# Supplementary Note: Sequential Substitutions in a Nanobody Against a Winged Helix-Turn-Helix Regulator

The target is a winged helix-turn-helix transcriptional regulator from Myxococcota.

Target sequence: MSDAKRQRAAADIAALLDTPLLRALAEPARLEVLKVLLVHGRGDVASIAEHLPQDRSVVSRHLQTLEDAGVVRSTREGRHRLYEIEGDFLVERFDFLAARMRQLSSICCPPVTDTKKKRA

Starting nanobody: QVQLQESGGGLVQAGGSLRLSCAASEHTFDYYAGGWFRQAPGKEREFVAAISPLGRVTYYADSVKGRFTISRDNAKRTQYLQMSSLKPEDTAVYYCAANFIGGNLTRERNYAYWGQGTQVTVSS

Here is the predicted structure of the unmutated complex.
């Protein structure tokens, strides 16, 4: 496998991993917000915050970050903005990431060579 | 880098249909989400439709739901916008766009690659 091909693949995977999606999911407090949506279904900020130790302004900020990353979507119903998980989008994104990781696994890494002494 | 080329625009009567195509130069096309945006004279460019890289998830602006269909054929490295029941307010330059990595697909800022645009004119 040529070094140039591995260099292109490395650049591609770095761009794949440095995304709003993965950054949004890296915060434990934000994952607690997601758990509420998984357990209780769609809800507005007030109803989600009832299940969390964080105040409504913090929960709202987490929901905005999740929405910007495509993890949740919101719809307006009357005076309420209701949030729900973008489940099909998430499944496809993780399927895509897994497929790219499998491709990298098949072309990653130069063979391990003697890293200490050469054979006499 | 992805290069995108739109085609299929033109003049059409109200109530008519058009199919826009966007061909990509990259063999890794299935890594990219696809989008269509449009800009009418004197207006900001607006979201029209988006499709996930594998084609399983689609999004539409409210103004086009039920009339427009986005699709993709990854073997041909092409995405499509089928426009039906066209109205004069659909008149705009339509831009094909591609996003390498996720984020909200309805947001213009999440698209790194753009075509040159194709004009759609709907006469009354």
């Amino acid at each position: 496998m040529s070094d140039a091909k591995r260099q292109r693949a490395a650049a591609d995977i770095a761009a794949l991993l440095d995304t709003p999606l993965l950054r949004a999911l890296a915060e434990p407090a934000r994952l607690e917000v997601l758990k509420v949506l998984l357990v209780h279904g769609r809800g507005d900020v007030a109803s989600i915050a009832e299940h969390l130790p964080q105040d409504r302004s913090v929960v709202s900020r987490h929901l905005q970050t999740l929405e910007d990353a495509g993890v949740v979507r919101s719809t307006r119903e009357g005076r309420h903005r209701l949030y729900e998980i973008e489940g099909d989008f998430l499944v496809e994104r993780f399927d895509f990431l897994a497929a790219r990781m499998r491709q990298l696994s098949s072309i990653c890494c130069p063979p391990v060579t003697d890293t200490k002494k050469k054979r006499a | 880098q992805v290069q995108l080329q739109e085609s299929g625009g033109g003049l059409v009567q109200a109530g008519g249909s058009l199919r826009l195509s966007c061909a990509a130069s990259e063999h890794t096309f299935d890594y990219y989400a696809g989008g269509w945006f449009r800009q009418a004279p004197g207006k900001e460019r607006e979201f029209v439709a988006a499709i996930s890289p594998l084609g399983r998830v689609t999004y539409y602006a409210d103004s086009v739901k039920g009339r427009f269909t986005i699709s993709r054929d990854n073997a041909k490295r092409t995405q499509y916008l089928q426009m039906s029941s066209l109205k004069p307010e659909d008149t705009a330059v339509y831009y094909c766009a591609a996003n390498f990595i996720g984020g909200n697909l309805t947001r213009e800022r999440n698209y790194a690659y753009w075509g040159q645009g194709t004009q759609v004119t709907v006469s009354s």

The structures and binding effects reported here, however plausible, were all computed; none has been measured. Residues are numbered sequentially along each chain.

## Round 1: positions 56 and 100

The substitutions were arginine 56 to proline in CDR2 and phenylalanine 100 to leucine in CDR3. Arg56 hydrogen-bonded through its backbone to target Glu92, packed against it, and formed a salt bridge with target Asp95. Phe100 packed on target Ala15. In our computational screen, the pair was predicted to weaken binding, so the starting nanobody remained the working design. Neither new residue could be placed reliably. Proline carries no charge to pair with Asp95, a plausible contributor, but the two effects cannot be separated.

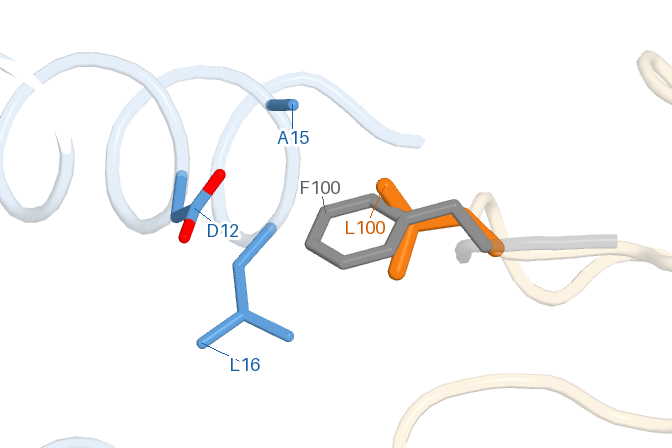
Close-up of phenylalanine 100 to leucine, laid onto the earlier design's pose, with the old side chain in gray, the new one in orange and target residues Asp12, Ala15 and Leu16 in blue. Each close-up shows one of several predicted models, with close polar atoms joined by dashes; the discussion ignores those that don't recur across predictions.

## Round 2: positions 53, 56 and 104

Proline 53 to phenylalanine, arginine 56 to tyrosine and asparagine 104 to phenylalanine were made together. Pro53 made only slight contact with target Glu92 and Arg93, while Arg56 held Glu92 and Asp95 as before. In CDR3, Asn104 packed on target Asp68, paired with it backbone to backbone, and hydrogen-bonded through its side chain to the backbone of target Glu67. Once the triple variant was adopted, the binder was predicted to bind the target more loosely, and it was set aside. The model offered no trustworthy position for the new side chains. At 104, a bulky ring in place of a compact amide probably suited this polar site poorly.

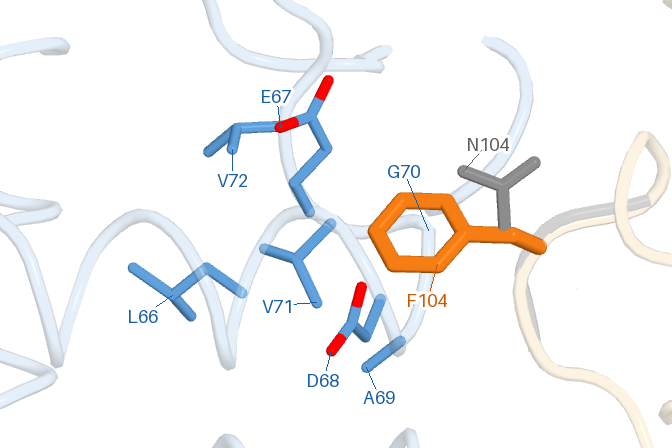
Close-up of asparagine 104 to phenylalanine, laid onto the earlier design's pose, with target residues Glu67, Asp68 and Ala69 among those drawn.

## Round 3: positions 56 and 103

Arginine 56 to serine was combined with glycine 103 to phenylalanine. Arg56 still supplied the salt bridge to target Asp95 and the contacts with Glu92. Gly103, in CDR3, lay lightly against target Asp68, Ala69, Gly70 and Phe89. Under this variant, interaction with the target was predicted to be disfavoured, and the working design did not change. The new contacts were too uncertain to describe. Serine's lack of charge and the large ring at a formerly bare position may both have contributed.

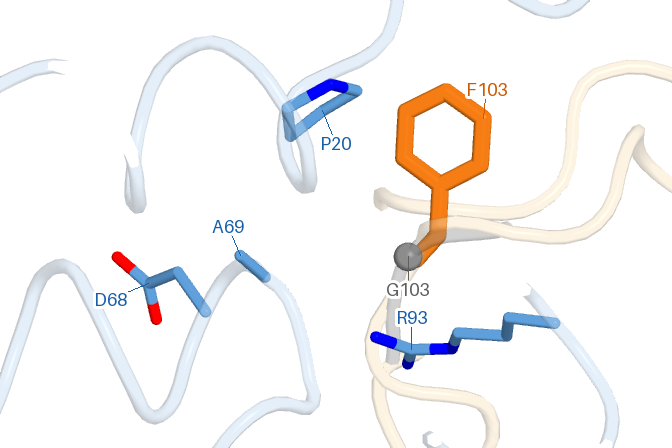
Close-up of glycine 103 to phenylalanine, with target residues Pro20, Asp68, Ala69 and Arg93.

## Round 4: position 59

Tyrosine 59 to leucine was tested alone. Tyr59, in CDR2, packed on target Glu86. What the substitution produced, where the target is concerned, was weaker predicted binding, and tyrosine was kept. Leucine's placement was unclear, but it lacks both the aromatic ring and the hydroxyl group, and either loss could matter beside Glu86.

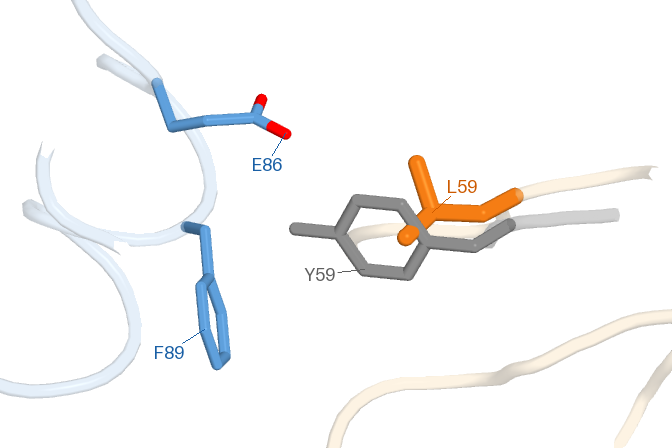
Close-up of tyrosine 59 to leucine, with target residues Glu86 and Phe89.

## Round 5: positions 56, 105 and 107

This round joined arginine 56 to histidine, leucine 105 to phenylalanine and arginine 107 to glycine. Arg56 bridged to target Asp95 and contacted Glu92; in CDR3, Leu105 packed on target Phe89 and Arg107 formed a salt bridge with target Asp68. With all three made, the binder was predicted to grip the target more loosely than the working design did, and none was retained. No new contact could be assigned with confidence. Glycine certainly cannot replace the charge of Arg107, although that loss was not tested separately.

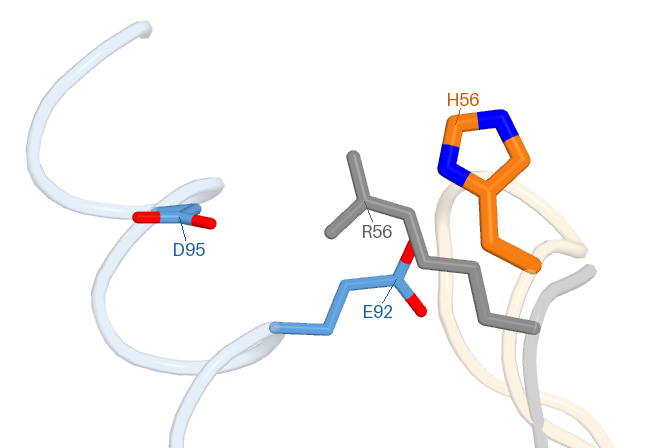
Close-up of arginine 56 to histidine, with target residues Glu92 and Asp95.

## Round 6: position 53

Proline 53 to valine was a single substitution in CDR2, where proline only grazed target Glu92 and Arg93. In our computational screen, it was predicted to strengthen binding by a large margin, and Val53 entered the working design. Its backbone now hydrogen-bonded to Glu92 and its side chain packed on target Phe96. A modest nonpolar side chain probably suits that aromatic neighbour.

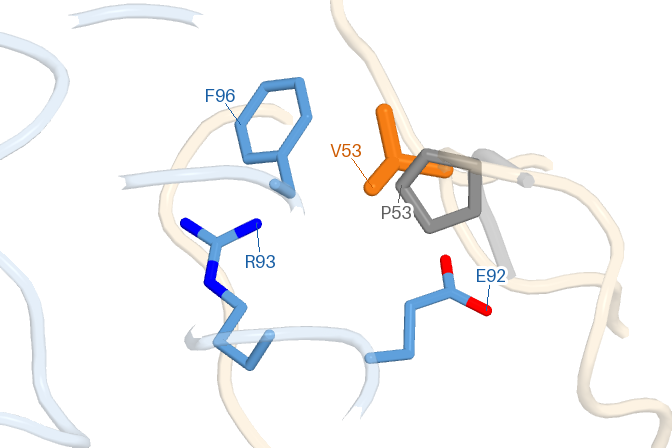
Close-up of proline 53 to valine, with target residues Glu92, Arg93 and Phe96.

## Round 7: positions 101, 103 and 104

Isoleucine 101 to threonine, glycine 103 to valine and asparagine 104 to tyrosine all fell in CDR3. Ile101 lightly touched target Thr19, Pro20 and Arg93. Gly103 lay close to Asp68, Ala69, Gly70 and Phe89, and Asn104 kept its hydrogen bonds to Glu67 and Asp68. Once the triple variant was adopted, the binder was predicted to bind the target far more loosely, so the design carrying Val53 stood. The new arrangement was unresolved. Added bulk at 103 and 104 is a likely burden, though its share is unknown.

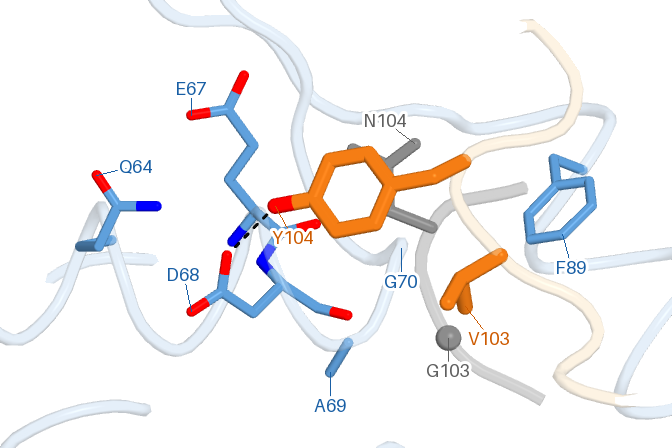
Close-up of asparagine 104 to tyrosine and glycine 103 to valine, with target residues Glu67, Asp68, Ala69 and Phe89 among those drawn.

## Round 8: positions 52 and 54

Serine 52 to glycine and leucine 54 to tyrosine were paired in CDR2. Ser52 hydrogen-bonded to target Glu92; Leu54 made a backbone hydrogen bond to Glu92 and packed on it and on Phe96. Under this variant, interaction with the target was predicted to be favoured, and both substitutions were carried forward. Gly52 kept only slight contact with Glu92, whereas Tyr54 retained its predecessor's contacts and also packed on target Asp95. Elsewhere, Val53 gained packing on Glu92, Val57 on Phe89 and Ile101 on Pro20. The larger side chain at 54 may have helped, but the pair was not separated.

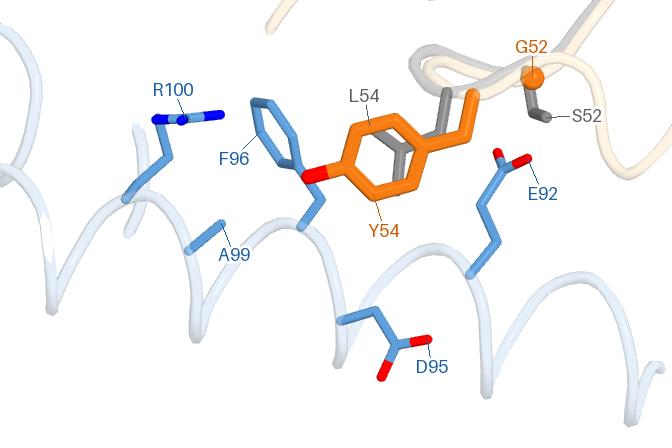
Close-up of leucine 54 to tyrosine and serine 52 to glycine, with target residues Glu92, Asp95, Phe96, Ala99 and Arg100.

## Round 9: positions 31, 52 and 57

Tyrosine 31 to isoleucine, glycine 52 to serine and valine 57 to isoleucine were made together. Tyr31, in CDR1, packed on target Phe96 and Arg100; Gly52 lightly met Glu92; Val57 packed on Asp88 and Phe89. What the trio produced, where the target is concerned, was weaker predicted binding, and all were dropped. Ser52 hydrogen-bonded to Glu92 and Ile57 extended its packing to that residue, yet Ile31 made only slight contact and Ile101 lost Pro20. Loss of the aromatic ring at 31 is one possible reason.

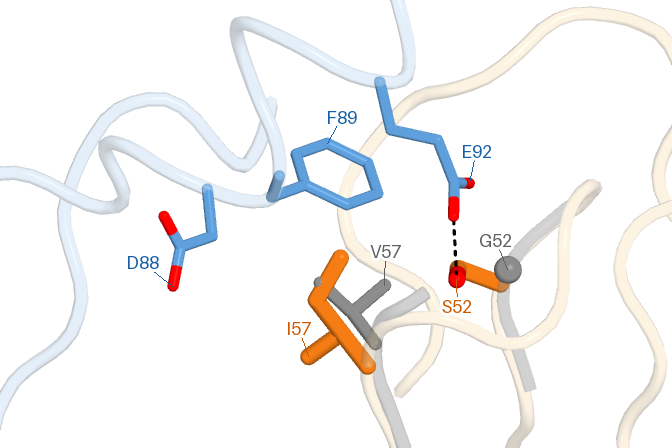
Close-up of valine 57 to isoleucine and glycine 52 to serine, with target residues Asp88, Phe89 and Glu92.

## Round 10: positions 31, 103 and 109

Tyrosine 31 to isoleucine appeared again, now with glycine 103 to tryptophan and arginine 109 to histidine. Tyr31 packed on target Phe96 and Arg100, Gly103 sat lightly among Pro20, Asp68, Ala69, Gly70 and Phe89, and Arg109 formed a salt bridge with Asp68. With these made, the binder was predicted to grip the target far more loosely than the working design did, which therefore stayed in place. No new contacts could be trusted. Tryptophan is much larger than glycine, so crowding is plausible, though not isolated.

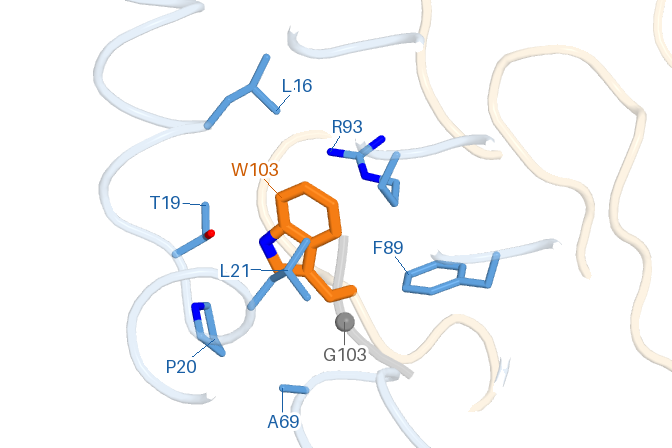
Close-up of glycine 103 to tryptophan, with target residues Pro20, Ala69, Phe89 and Arg93 among those drawn.

## Round 11: position 54

Tyrosine 54 to lysine was tested alone. Tyr54 hydrogen-bonded through its backbone to target Glu92 and packed on Glu92, Asp95 and Phe96. In our computational screen, the substitution was predicted to weaken binding greatly, and tyrosine remained. Lysine's position was not settled. Its positive charge might seem suited to Glu92 and Asp95, so the loss of tyrosine's broad aromatic surface may have mattered more.

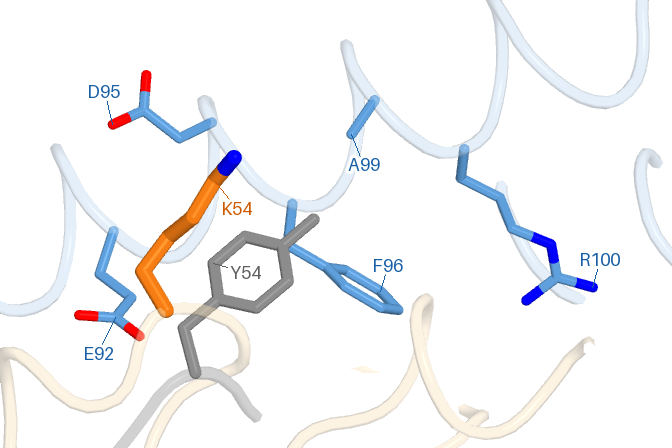
Close-up of tyrosine 54 to lysine, with target residues Glu92, Asp95, Phe96, Ala99 and Arg100.

## Round 12: positions 54, 101 and 112

Tyrosine 54 to leucine, isoleucine 101 to histidine and alanine 112 to aspartate were combined. Tyr54 held Glu92, Asp95 and Phe96; Ile101 packed on target Pro20 and hydrogen-bonded through its backbone to Arg93; Ala112, in CDR3, had no steady target contact. Once the triple variant was adopted, the binder was predicted to bind the target more tightly, and it became the working design. Leu54 preserved tyrosine's contacts. The His101 side chain hydrogen-bonded to the backbone of target Ala15, while the residue packed on Asp18 and made a backbone hydrogen bond to Thr19. Asp112 still touched nothing steadily. Tyr31 gained packing on Asp12, and Val53 lost its packing on Glu92. Histidine's polar ring may suit this site, but the credit remains shared.

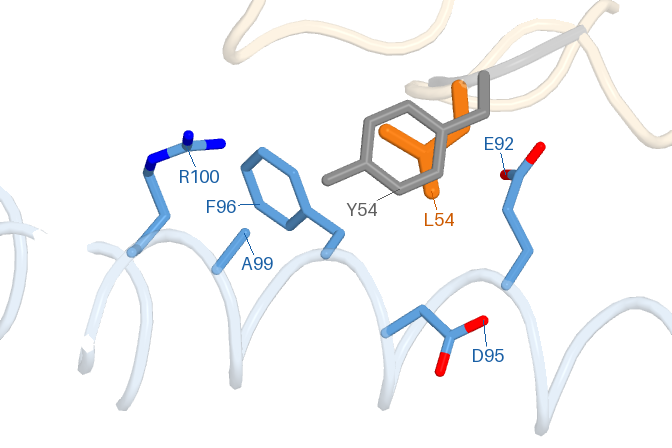
Close-up of tyrosine 54 to leucine, with target residues Glu92, Asp95, Phe96, Ala99 and Arg100.

## Round 13: position 54

Leucine 54 to serine replaced a residue that packed on target Glu92, Asp95 and Phe96 and hydrogen-bonded to Glu92 through its backbone. Under this variant, interaction with the target was predicted to be disfavoured, and leucine was retained. Ser54 kept the backbone bond and added a side-chain hydrogen bond to Glu92, and Val53 regained packing there, but Ser54 no longer packed on Asp95 or Phe96. Its small, polar side chain probably could not replace leucine's nonpolar surface.

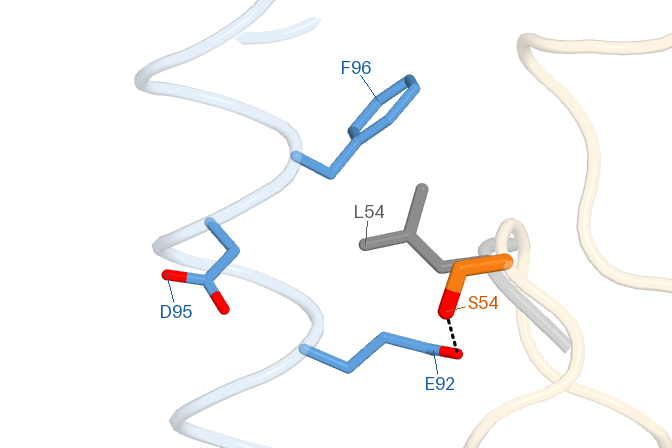
Close-up of leucine 54 to serine, with target residues Glu92, Asp95 and Phe96.

## Round 14: position 54

Leucine 54 to valine altered the same contacts with target Glu92, Asp95 and Phe96. What it produced, where the target is concerned, was far weaker predicted binding, and leucine again stayed. Val54 still packed on Glu92 and Phe96 but lost Asp95 and the backbone hydrogen bond. Valine's smaller side chain may explain some of this; the contacts do not fully account for so large an effect.

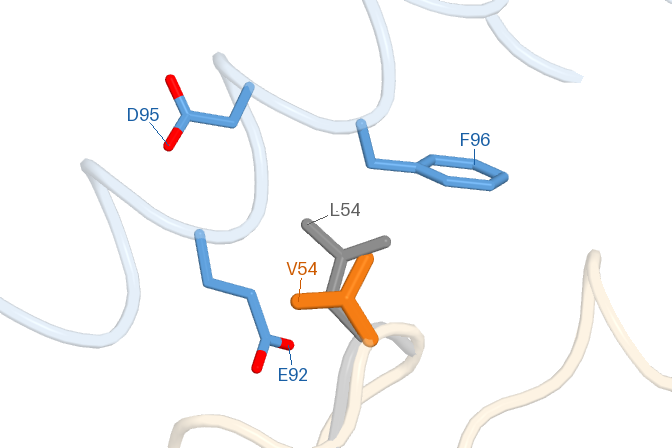
Close-up of leucine 54 to valine, with target residues Glu92, Asp95 and Phe96.

## Round 15: positions 100 and 110

Phenylalanine 100 to leucine returned, joined by asparagine 110 to isoleucine. Phe100 packed on target Ala15 and Leu16, and the Asn110 side chain hydrogen-bonded to the backbone of target Asp68. With both made, the binder was predicted to grip the target more loosely than the working design did, and neither was kept. Both new residues lacked steady target contact, and His101 lost its backbone bond to Thr19. Isoleucine's side chain cannot form the hydrogen bond that asparagine made, a likely part of the cost.

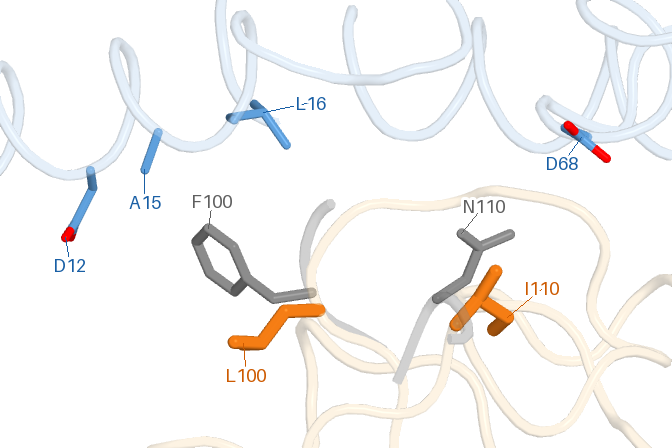
Close-up of phenylalanine 100 to leucine and asparagine 110 to isoleucine, with target residues Asp12, Ala15, Leu16 and Asp68.

## Round 16: positions 52 and 110

Glycine 52 to serine was paired with asparagine 110 to arginine. Gly52 made slight contact with target Glu92, and Asn110 hydrogen-bonded to the backbone of Asp68. In our computational screen, the pair was predicted to leave binding essentially unchanged, and the working design was not replaced. Ser52 hydrogen-bonded to Glu92. Arg110 kept the bond to Asp68 and packed on Pro20, but lay near the like charge of target Arg23. Tyr59 gained packing on Phe89, while Leu54 lost Asp95 and Gly55 lost a backbone bond to Glu92. These gains and losses may roughly cancel.

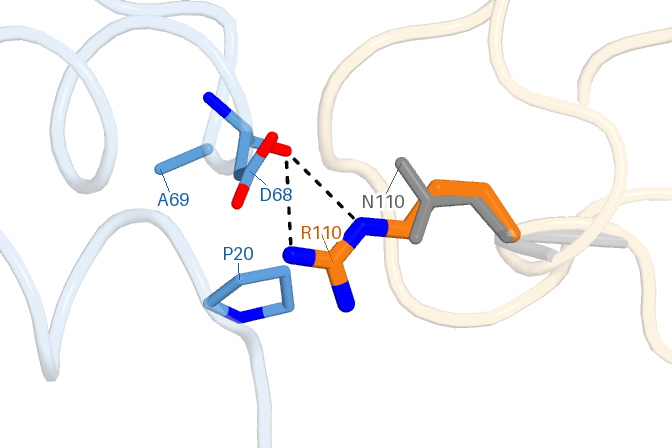
Close-up of asparagine 110 to arginine, with target residues Pro20, Asp68 and Ala69.

## Final design and lessons

The best design overall was the one adopted in Round 12, predicted to bind far better than the starting nanobody. It differs from the start by glycine 52, valine 53, histidine 101 and aspartate 112; position 54 is leucine, as it was originally.

Final sequence: QVQLQESGGGLVQAGGSLRLSCAASEHTFDYYAGGWFRQAPGKEREFVAAIGVLGRVTYYADSVKGRFTISRDNAKRTQYLQMSSLKPEDTAVYYCAANFHGGNLTRERNYDYWGQGTQVTVSS

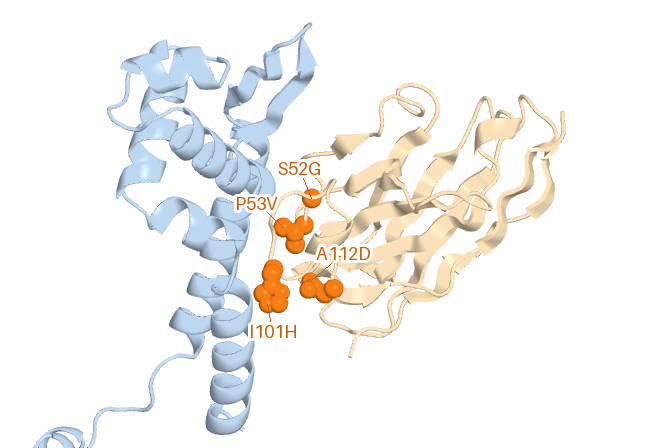
The whole final complex, with the target in pale blue, the binder in pale orange and the side chains that differ from the start as orange spheres.

The predictions favor a CDR2 that lies closely against target Glu92, Asp95 and Phe96. Valine at 53 has the clearest support, having been tested alone. Position 54 appears to need a sizeable nonpolar or aromatic side chain: leucine and tyrosine both served in favoured designs, while lysine, serine and valine each fared worse alone. Tyrosine is favored at 59, beside Glu86. Arginine at 56 is worth keeping for its salt bridge to Asp95, since every variant that replaced it was predicted to be weaker, though always alongside other changes. Position 52 seems tolerant of glycine or serine.

In CDR1, tyrosine at 31 is the safer choice against Phe96 and Arg100, again on combined evidence. In CDR3, the predictions favor phenylalanine at 100 near Ala15 and Leu16, asparagine at 104 beside Glu67 and Asp68, and arginine at 107 and 109 to meet the acidic Asp68. Position 110 seems to want a side chain able to hydrogen-bond to the backbone of Asp68. Histidine at 101 is promising but unproven by itself, and aspartate at 112 has no contact to explain any benefit. The main things to avoid are bulk at glycine 103, loss of positive charge facing the target's acidic residues, and small or charged replacements at 54. Apart from those at 53, 54 and 59, these lessons rest on substitutions made together and should be held more loosely.